The surface that the binder covers is made of two helical stretches and a short strand near the start of the target, a bacterial plasmid stabilization system protein. It offers a mixture of hydrophobic side chains, charges and backbone groups.

Target sequence: MERVSYHRLARRELNEAAQYYESESPCLGAAFLDEVEHCTQAIANFPEAAPLITETIRRRLLLRFPYALLYTIKSDRVRVLAVMNLKRRPMYWVGRE

The binder is a 122-residue nanobody, initially without a reliable modelled position on the target.

Starting sequence: QLQLVESGGGLVQAGGSLRLSCTASGFIISEGWFRQGPGKEREFVASISRVGGTAYYADSVKGRFTISRDNAKNTLYLQMNSLKSEDTAVYYCATANYLPESGTEPNEFDYWGKGTRVTVSS

The two are predicted to dock like this:
Amino acid sequence: MERVSYHRLARRELNEAAQYYESESPCLGAAFLDEVEHCTQAIANFPEAAPLITETIRRRLLLRFPYALLYTIKSDRVRVLAVMNLKRRPMYWVGRE
Amino acid sequence: QLQLVESGGGLVQAGGSLRLSCTASGFIISEGWFRQGPGKEREFVASISRVGGTAYYADSVKGRFTISRDNAKNTLYLQMNSLKSEDTAVYYCATANYLPESGTEPNEFDYWGKGTRVTVSS
Repeated sequence: MERVSYHRLARRELNEAAQYYESESPCLGAAFLDEVEHCTQAIANFPEAAPLITETIRRRLLLRFPYALLYTIKSDRVRVLAVMNLKRRPMYWVGRE
Repeated sequence: QLQLVESGGGLVQAGGSLRLSCTASGFIISEGWFRQGPGKEREFVASISRVGGTAYYADSVKGRFTISRDNAKNTLYLQMNSLKSEDTAVYYCATANYLPESGTEPNEFDYWGKGTRVTVSS
């Protein structure tokens, strides 16, 4: 199991999405976070399972929310670069490391 | 409004165990336990977040304390085993509704309980 870290902007995206869903309905933000945690564990356990969308960046979709985790595999960890809302334009996250 | 209710403190003999609880009435992403001994500054004990799954512990409590969370009850726990007199302090539950950078600094947490006193006698 690989260690996982979040890019500063991915942390901001996570926080904003969770707060948005919780404001929409009680417990919805919590459900979003549970699914993000589940996906993060799957990535840590099987980091190469999700498809590449660039030469180095992989994308794992959430099941119940229109979001994806974008990540890279580093020598000692997995680094989540974005918690991407699928309705946003692609590639806004280019340059994150 | 977010409210935090701590419980489980008390007097215990060295080598004994206590379990602290912190129940929240609001939305939480990250949580931790801090403590303040007599005449000391508040210090980090343990923290956990809902994302990333990693629990962090101060070196002084590793192997003796276990942090955990019951998401259904919105309750944070600290299982304290093999207690020492140095563990005597007021223990504070602290929370944030965002994912902090380290999760080990008091200024990363926005909401704090009143504290529960733990006294470890020899």

Residues are numbered sequentially along each chain, not by an antibody scheme. All structures and outcomes here are computed, and none has been checked by experiment. Replacements are always in the binder, and each mutant is built from and compared with the current lead, the best design so far.

## Mutant 1

Q: Briefly, what do glycine 52 to asparagine and leucine 99 to tryptophan do to predicted binding? Neither old residue has assignable contacts.

A: They improve it, and both are carried forward. Asn52 hydrogen-bonds to the backbone of target Val4. Trp99 rests against target Tyr6 and Arg11, and its backbone hydrogen-bonds to target Asn15. A polar link to the strand and a broad ring plausibly anchor the binder, though their contributions cannot be separated.

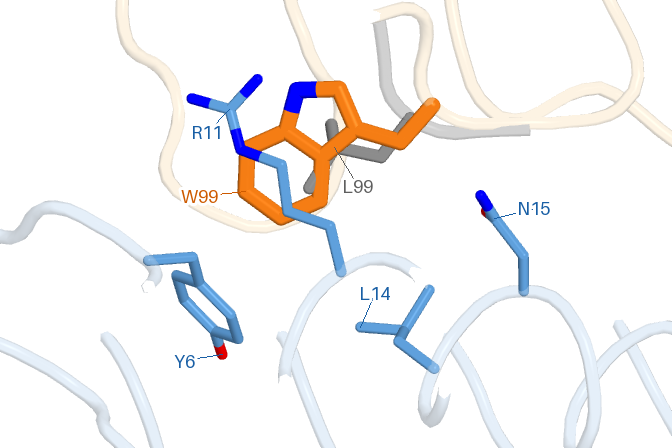
Leucine 99 to tryptophan near target Tyr6, Arg11 and Asn15, with the old side chain gray, the new one orange and target residues blue. Dashes in these pictures mark polar contacts in a single prediction; some don't hold up in repeat predictions, and the text doesn't count them.

## Mutant 2

Q: Do tryptophan 99 to isoleucine and glutamate 101 to aspartate leave affinity intact? Trp99 contacts target Tyr6, Arg11 and Asn15, and the Glu101 backbone hydrogen-bonds to that arginine.

A: No, predicted affinity drops sharply, and the binder loses its defined position. Isoleucine probably cannot cover the surface that the ring does, although the shorter aspartate may also matter.

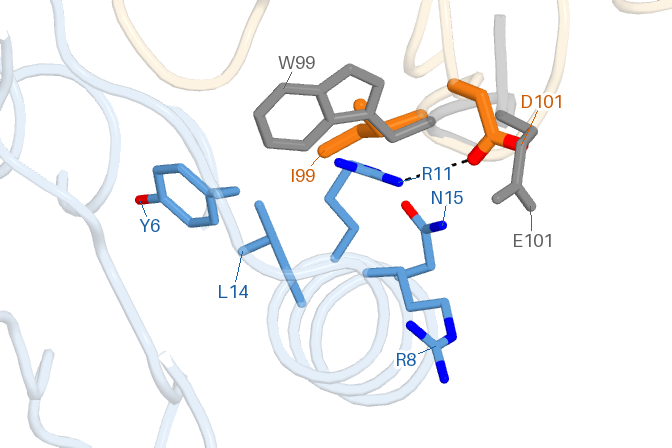
Tryptophan 99 to isoleucine and glutamate 101 to aspartate, near target Tyr6, Arg8 and Arg11.

## Mutant 3

Q: Are arginine 50 to asparagine, valine 51 to phenylalanine and proline 100 to leucine expected to enhance or reduce affinity? Arg50 lies against target Leu33 and pairs with target Asp34, Val51 touches target Tyr6 and Leu14, and the Pro100 backbone hydrogen-bonds to target Arg11.

A: They are expected to reduce it greatly. No convincing complex emerges, perhaps because a salt bridge is removed while phenylalanine crowds the valine's space.

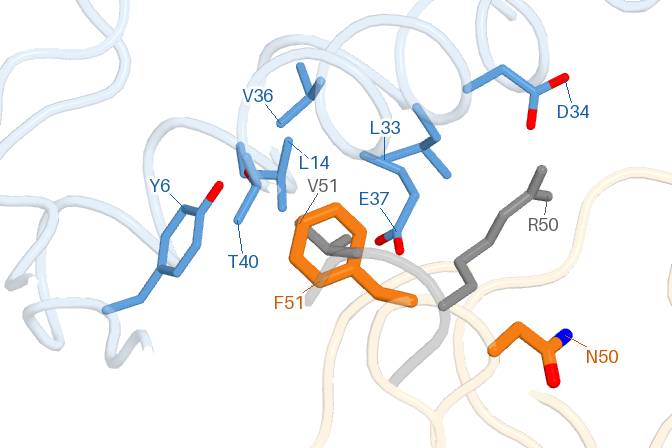
Valine 51 to phenylalanine and arginine 50 to asparagine, near target Tyr6, Leu14, Leu33 and Asp34.

## Mutant 4

Q: How would you describe the impact of phenylalanine 27 to leucine, arginine 50 to glycine and proline 100 to histidine? Phe27 lies across target Ala18, Gln19, Glu22, Gly29 and Leu33. Arg50 meets target Leu33 and Asp34, and Pro100 meets target Arg11.

A: Strongly negative for predicted binding, with no dependable placement. Leucine may be too small to span both helices, but any of the replacements could be responsible.

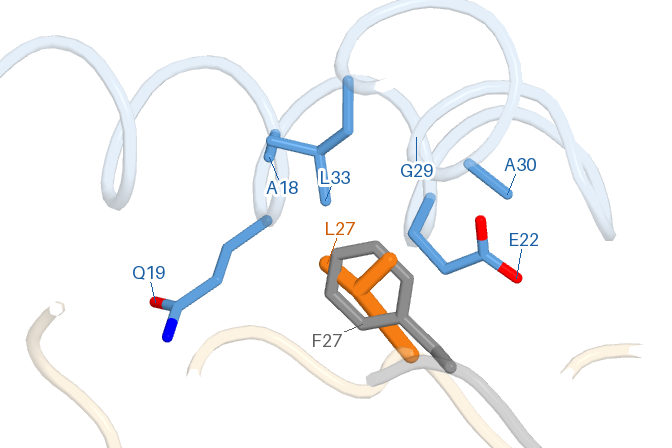
Phenylalanine 27 to leucine, near target Ala18, Gln19, Glu22 and Leu33.

## Mutant 5

Q: Is arginine 50 to tyrosine with glutamate 101 to arginine an upgrade over the current lead? Arg50 forms a salt bridge with target Asp34, and the Glu101 backbone bonds to target Arg11.

A: No, it is a large predicted downgrade, and the binder's position becomes uncertain. Charge may explain this, since the mutant removes a positive group near an acid and adds one near an arginine.

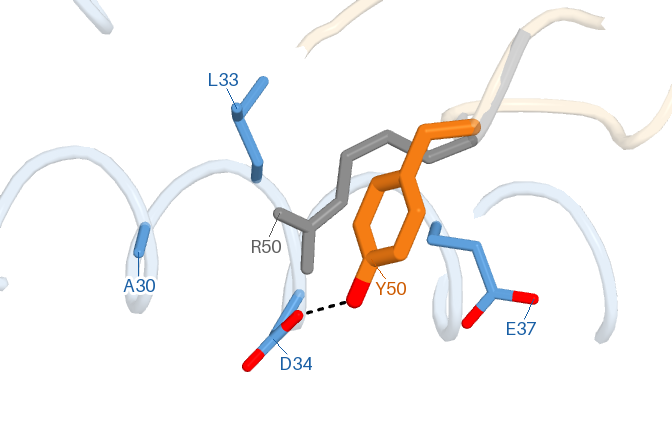
Arginine 50 to tyrosine, near target Leu33, Asp34 and Glu37.

## Mutant 6

Q: In short, how do isoleucine 29 to tryptophan, tyrosine 56 to histidine and proline 100 to valine affect modelled binding? Ile29 touches target Leu33, Tyr56 has no lasting contact, and Pro100 bonds to target Arg11.

A: They impair it severely, leaving no trustworthy arrangement. Tryptophan may be too bulky here, or losing proline may loosen its loop.

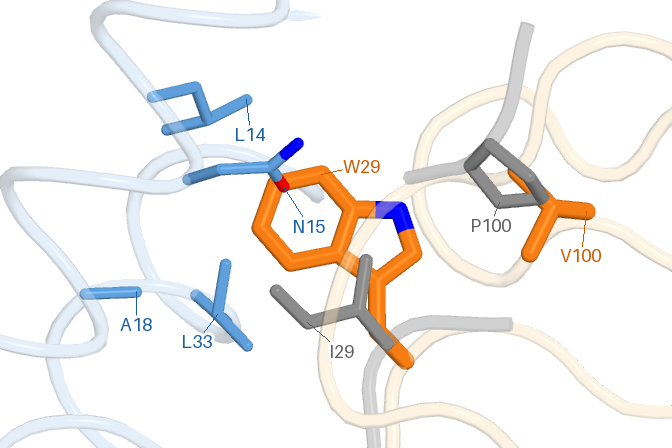
Isoleucine 29 to tryptophan and proline 100 to valine, near target Leu14, Asn15, Ala18 and Leu33.

## Mutant 7

Q: Does affinity survive valine 51 to leucine and asparagine 52 to tyrosine? Val51 sits against target Tyr6 and Leu14, and Asn52 bonds to the backbone of target Val4.

A: No, computed affinity falls steeply, and the binder cannot be placed reliably. Both side chains grow, and tyrosine is unlikely to reproduce the short amide's hydrogen bond.

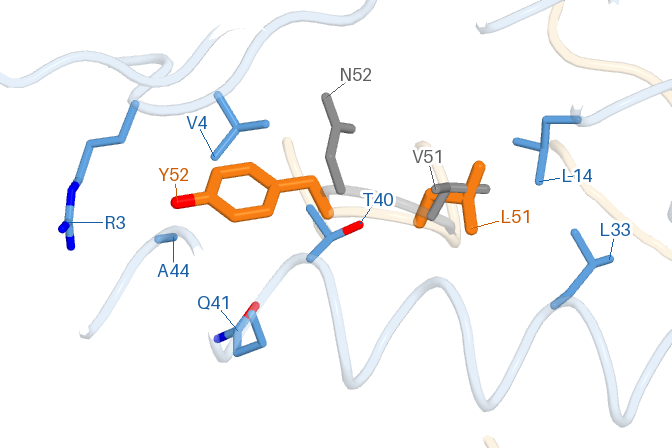
Valine 51 to leucine and asparagine 52 to tyrosine, near target Val4, Leu14 and Thr40.

## Mutant 8

Q: Should valine 51 to asparagine and proline 100 to tryptophan raise or lower affinity? The valine contacts target Tyr6 and Leu14, and the proline contacts target Arg11.

A: They are expected to lower it greatly, and no clear binding mode remains. Burying a polar amide against hydrophobic groups is probably costly, and the large ring may disturb its loop.

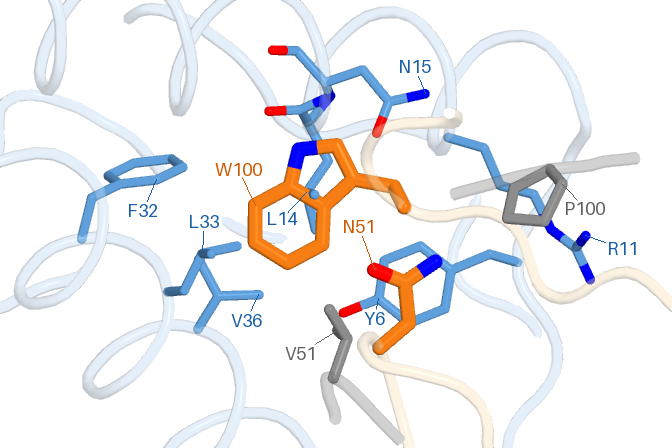
Valine 51 to asparagine and proline 100 to tryptophan, overlaid on the current lead's pose near target Tyr6, Arg11 and Leu14.

## Mutant 9

Q: What is the likely impact of asparagine 97 to lysine? The Asn97 backbone hydrogen-bonds to target Gln19.

A: Positive, by prediction, and lysine joins the current lead. Lys97 keeps the same backbone bond, so its contacts do not explain the gain.

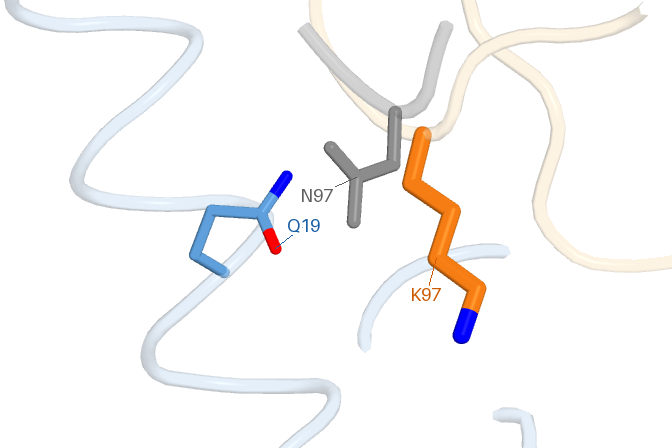
Asparagine 97 to lysine, beside target Gln19.

## Mutant 10

Q: Do phenylalanine 27 to leucine, arginine 50 to asparagine and tyrosine 98 to phenylalanine upgrade the current lead? Phe27 covers the patch around target Ala18 and Leu33, Arg50 now pairs with target Asp34 and Glu37, and Tyr98 grazes target Asn15 and Gln19.

A: No, this is a major modelled downgrade, without a settled position. Losing the ring at 27 or the salt bridges seems a likelier cause than losing a hydroxyl.

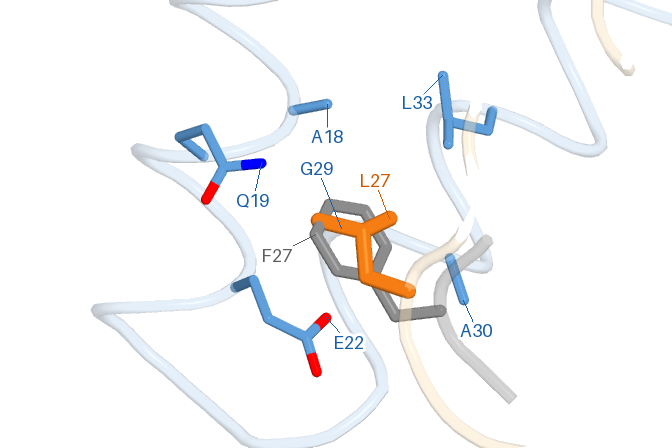
Phenylalanine 27 to leucine, near target Ala18, Glu22, Gly29 and Leu33.

## Mutant 11

Q: Briefly, what do valine 51 to tyrosine and tyrosine 98 to threonine do to predicted binding? Val51 rests on target Tyr6 and Leu14, while Tyr98 only brushes target Asn15 and Gln19.

A: They impair it greatly, and no credible complex forms. Every mutant altering Val51 has fared badly, suggesting a snug hydrophobic site, although none changes it alone.

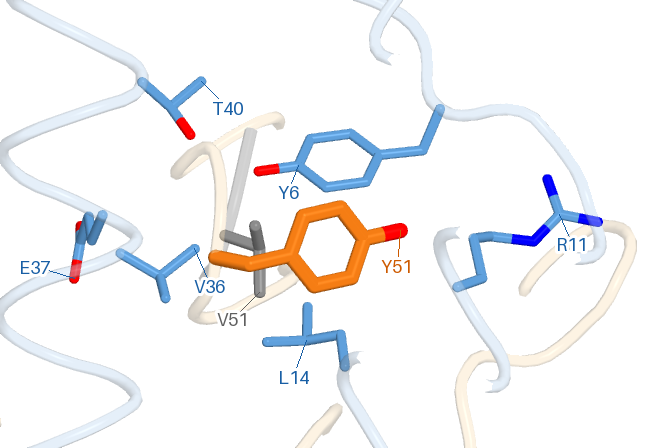
Valine 51 to tyrosine, near target Tyr6, Leu14 and Val36.

## Mutant 12

Q: Is affinity preserved by threonine 54 to lysine and tyrosine 98 to proline? Thr54 touches target Glu2, and Tyr98 skims target Asn15 and Gln19.

A: No, predicted affinity drops sharply, and the placement becomes unreliable. Proline may distort the backbone between the contacting binder residues Lys97 and Trp99, though Lys54 could also contribute.

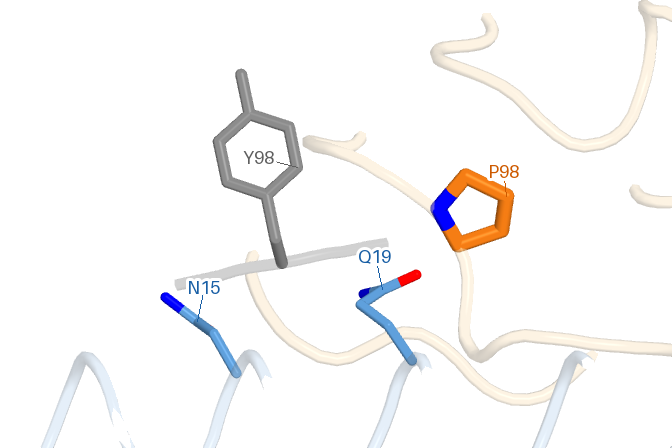
Tyrosine 98 to proline, overlaid on the current lead's pose near target Asn15 and Gln19.

## Mutant 13

Q: Are serine 30 to threonine, tyrosine 98 to threonine and glutamate 105 to aspartate expected to be affinity-enhancing or affinity-reducing? Only Tyr98 regularly reaches the target, lightly touching its Asn15 and Gln19.

A: They are expected to be enhancing, and all three are kept. Their contacts are essentially unchanged, leaving the gain unexplained. Tolerance of Thr98 here points to Tyr51 as the likelier problem in mutant 11.

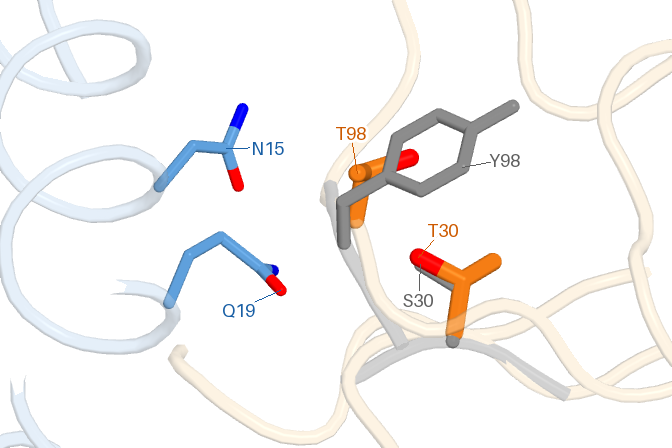
Tyrosine 98 to threonine and serine 30 to threonine, with target Asn15 and Gln19.

## Mutant 14

Q: How would you rate asparagine 52 to valine, threonine 98 to leucine and proline 100 to leucine? Asn52 bonds to the backbone of target Val4, Thr98 grazes target Asn15 and Gln19, and Pro100 now just reaches target Arg11.

A: Negative for computed binding. Val52 lies against target Val4 and Tyr6, Leu98 against target Asn15 and Gln19, and Leu100 has no consistent partner. The added packing apparently cannot repay the lost hydrogen bond.

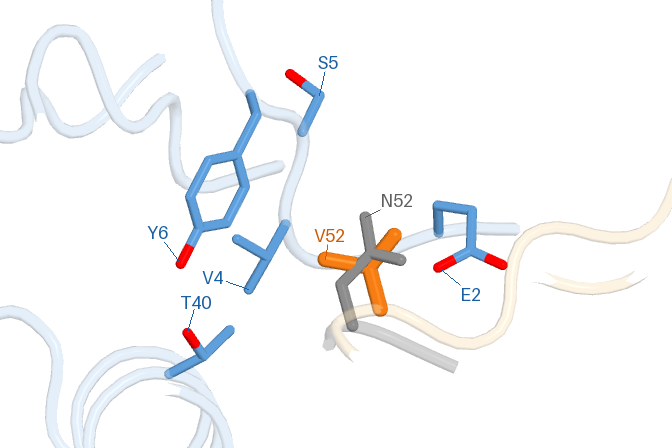
Asparagine 52 to valine, near target Val4, Ser5 and Tyr6.

## Mutant 15

Q: Is threonine 54 to histidine with tyrosine 56 to valine an upgrade? Thr54 rests against target Glu2, to which Tyr56 now hydrogen-bonds.

A: Yes, it is a predicted upgrade, and both enter the current lead. His54 still touches target Glu2, Val56 has no steady partner, and Phe27 gains contact with target Ala30. Histidine may suit the acidic neighbour, or the binder may sit better overall, but neither replacement can be credited alone.

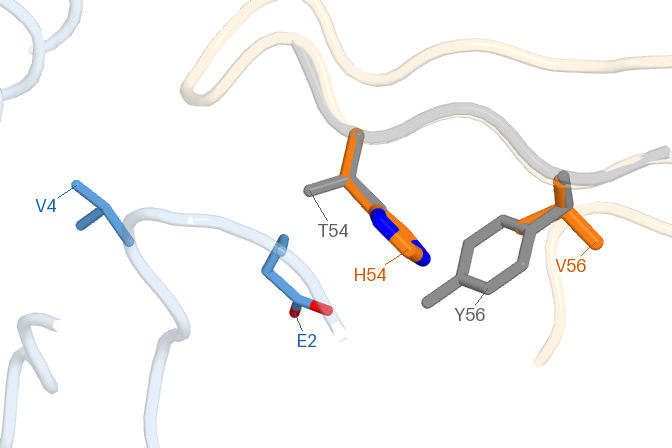
Threonine 54 to histidine and tyrosine 56 to valine, near target Glu2 and Val4.

## Mutant 16

Q: Does asparagine 52 to valine alone leave affinity intact? Asn52 hydrogen-bonds to the backbone of target Val4.

A: No, modelled affinity drops steeply. Val52 touches target Tyr6, but its side chain cannot hydrogen-bond. Elsewhere, binder Asn71 loses a hydrogen bond to target Glu37, while the Glu101 backbone gains one to target Arg11. This isolates the importance of Asn52, probably as a polar partner for the strand.

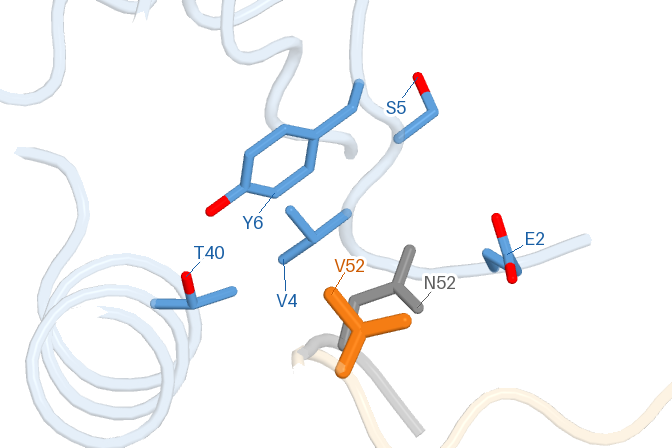
Asparagine 52 to valine, near target Glu2, Val4 and Tyr6.

## Mutant 17

Q: Should glutamate 31 to methionine, asparagine 52 to valine and threonine 98 to leucine strengthen or weaken binding? Glu31 has no regular target contact, Asn52 bonds to target Val4, and Thr98 brushes target Asn15 and Gln19.

A: They are expected to weaken it greatly. Met31 finds no lasting partner, Val52 meets target Tyr6, and Leu98 settles against target Asn15 and Gln19. The missing bond to the strand again seems the main cost.

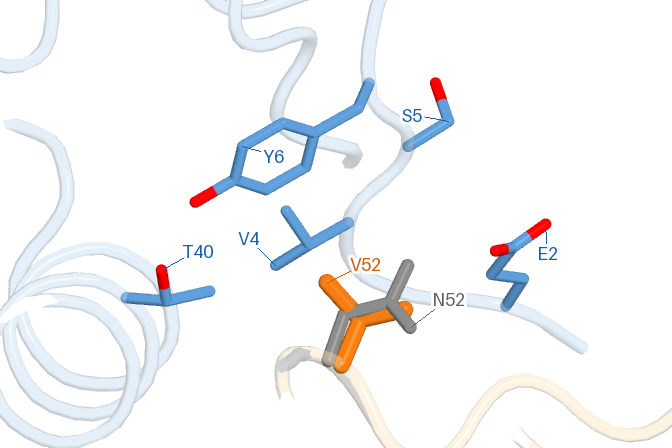
Asparagine 52 to valine, near target Val4, Tyr6 and Thr40.

## Mutant 18

Q: What impact do asparagine 52 to valine and glycine 103 to proline have? Asn52 links to the backbone of target Val4, while Gly103 makes no persistent contact.

A: A strongly negative one on predicted binding. Val52 touches target Tyr6, Pro103 gains no contact, and Phe27 loses target Ala30. Any loop stiffening from proline appears unable to offset the loss of asparagine.

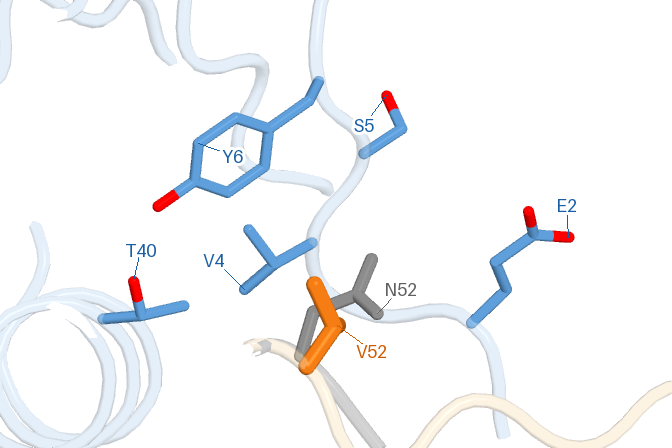
Asparagine 52 to valine, beside target Val4, Ser5 and Tyr6.

## Mutant 19

Q: Do asparagine 52 to valine and threonine 98 to leucine improve on the current lead? Asn52 bonds to target Val4, and Thr98 lightly touches target Asn15 and Gln19.

A: No, they are a large computed downgrade. Val52 rests on target Tyr6, and Leu98 makes fuller contact with target Asn15 and Gln19. Hydrocarbon against those polar amides probably offers little in exchange for the lost hydrogen bond.

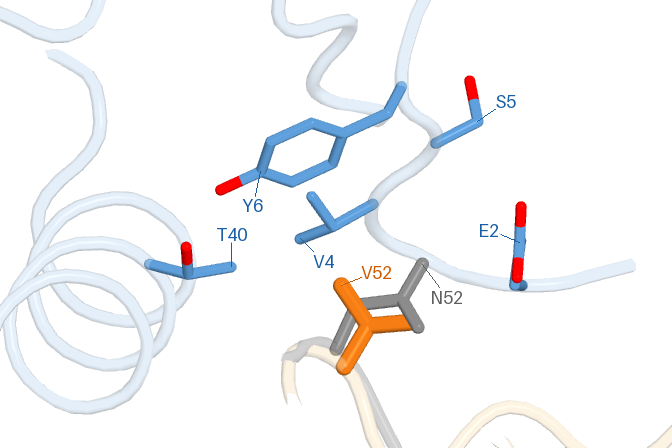
Asparagine 52 to valine, beside target Glu2, Val4 and Tyr6.

## The resulting design

The best design is mutant 15, which has accumulated Thr30, Asn52, His54, Val56, Lys97, Thr98, Trp99 and Asp105. It is predicted to bind far better than the start, although confidence in its interface is only moderate.

Final sequence: QLQLVESGGGLVQAGGSLRLSCTASGFIITEGWFRQGPGKEREFVASISRVNGHAVYADSVKGRFTISRDNAKNTLYLQMNSLKSEDTAVYYCATAKTWPESGTDPNEFDYWGKGTRVTVSS

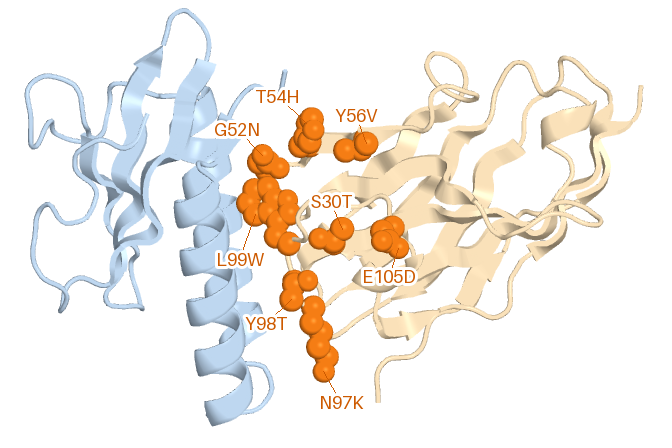
The whole final complex, with the target pale blue, the binder pale orange and side chains that differ from the start as orange spheres.

## What this target wants

The predictions favor two aromatic anchors on the binder: Phe27 across target Ala18, Gln19, Glu22, Gly29 and Ala30, and Trp99 against target Tyr6, Arg11 and Leu14. Smaller hydrophobic residues accompany them, with Ile29 on target Leu33 and Val51 on target Tyr6 and Leu14. These preferences are inferred from contacts and combined replacements.

The clearest polar preference is for Asn52, whose amide reaches the backbone of target Val4. His54 meets target Glu2, and Asn71 hydrogen-bonds to target Glu37. The backbones of Lys97, Trp99 and Pro100 bond to target Gln19, Asn15 and Arg11 respectively, so that loop's shape probably matters. Lysine is favored over asparagine at 97.

The predictions argue against valine at binder position 52, even with extra packing elsewhere. More tentatively, they discourage shrinking the aromatic anchors, enlarging residues 29 or 51, making 51 polar, or placing proline at 98. They also favor keeping Arg50: its salt bridges are not among the final contacts, but every mutant replacing it fares much worse.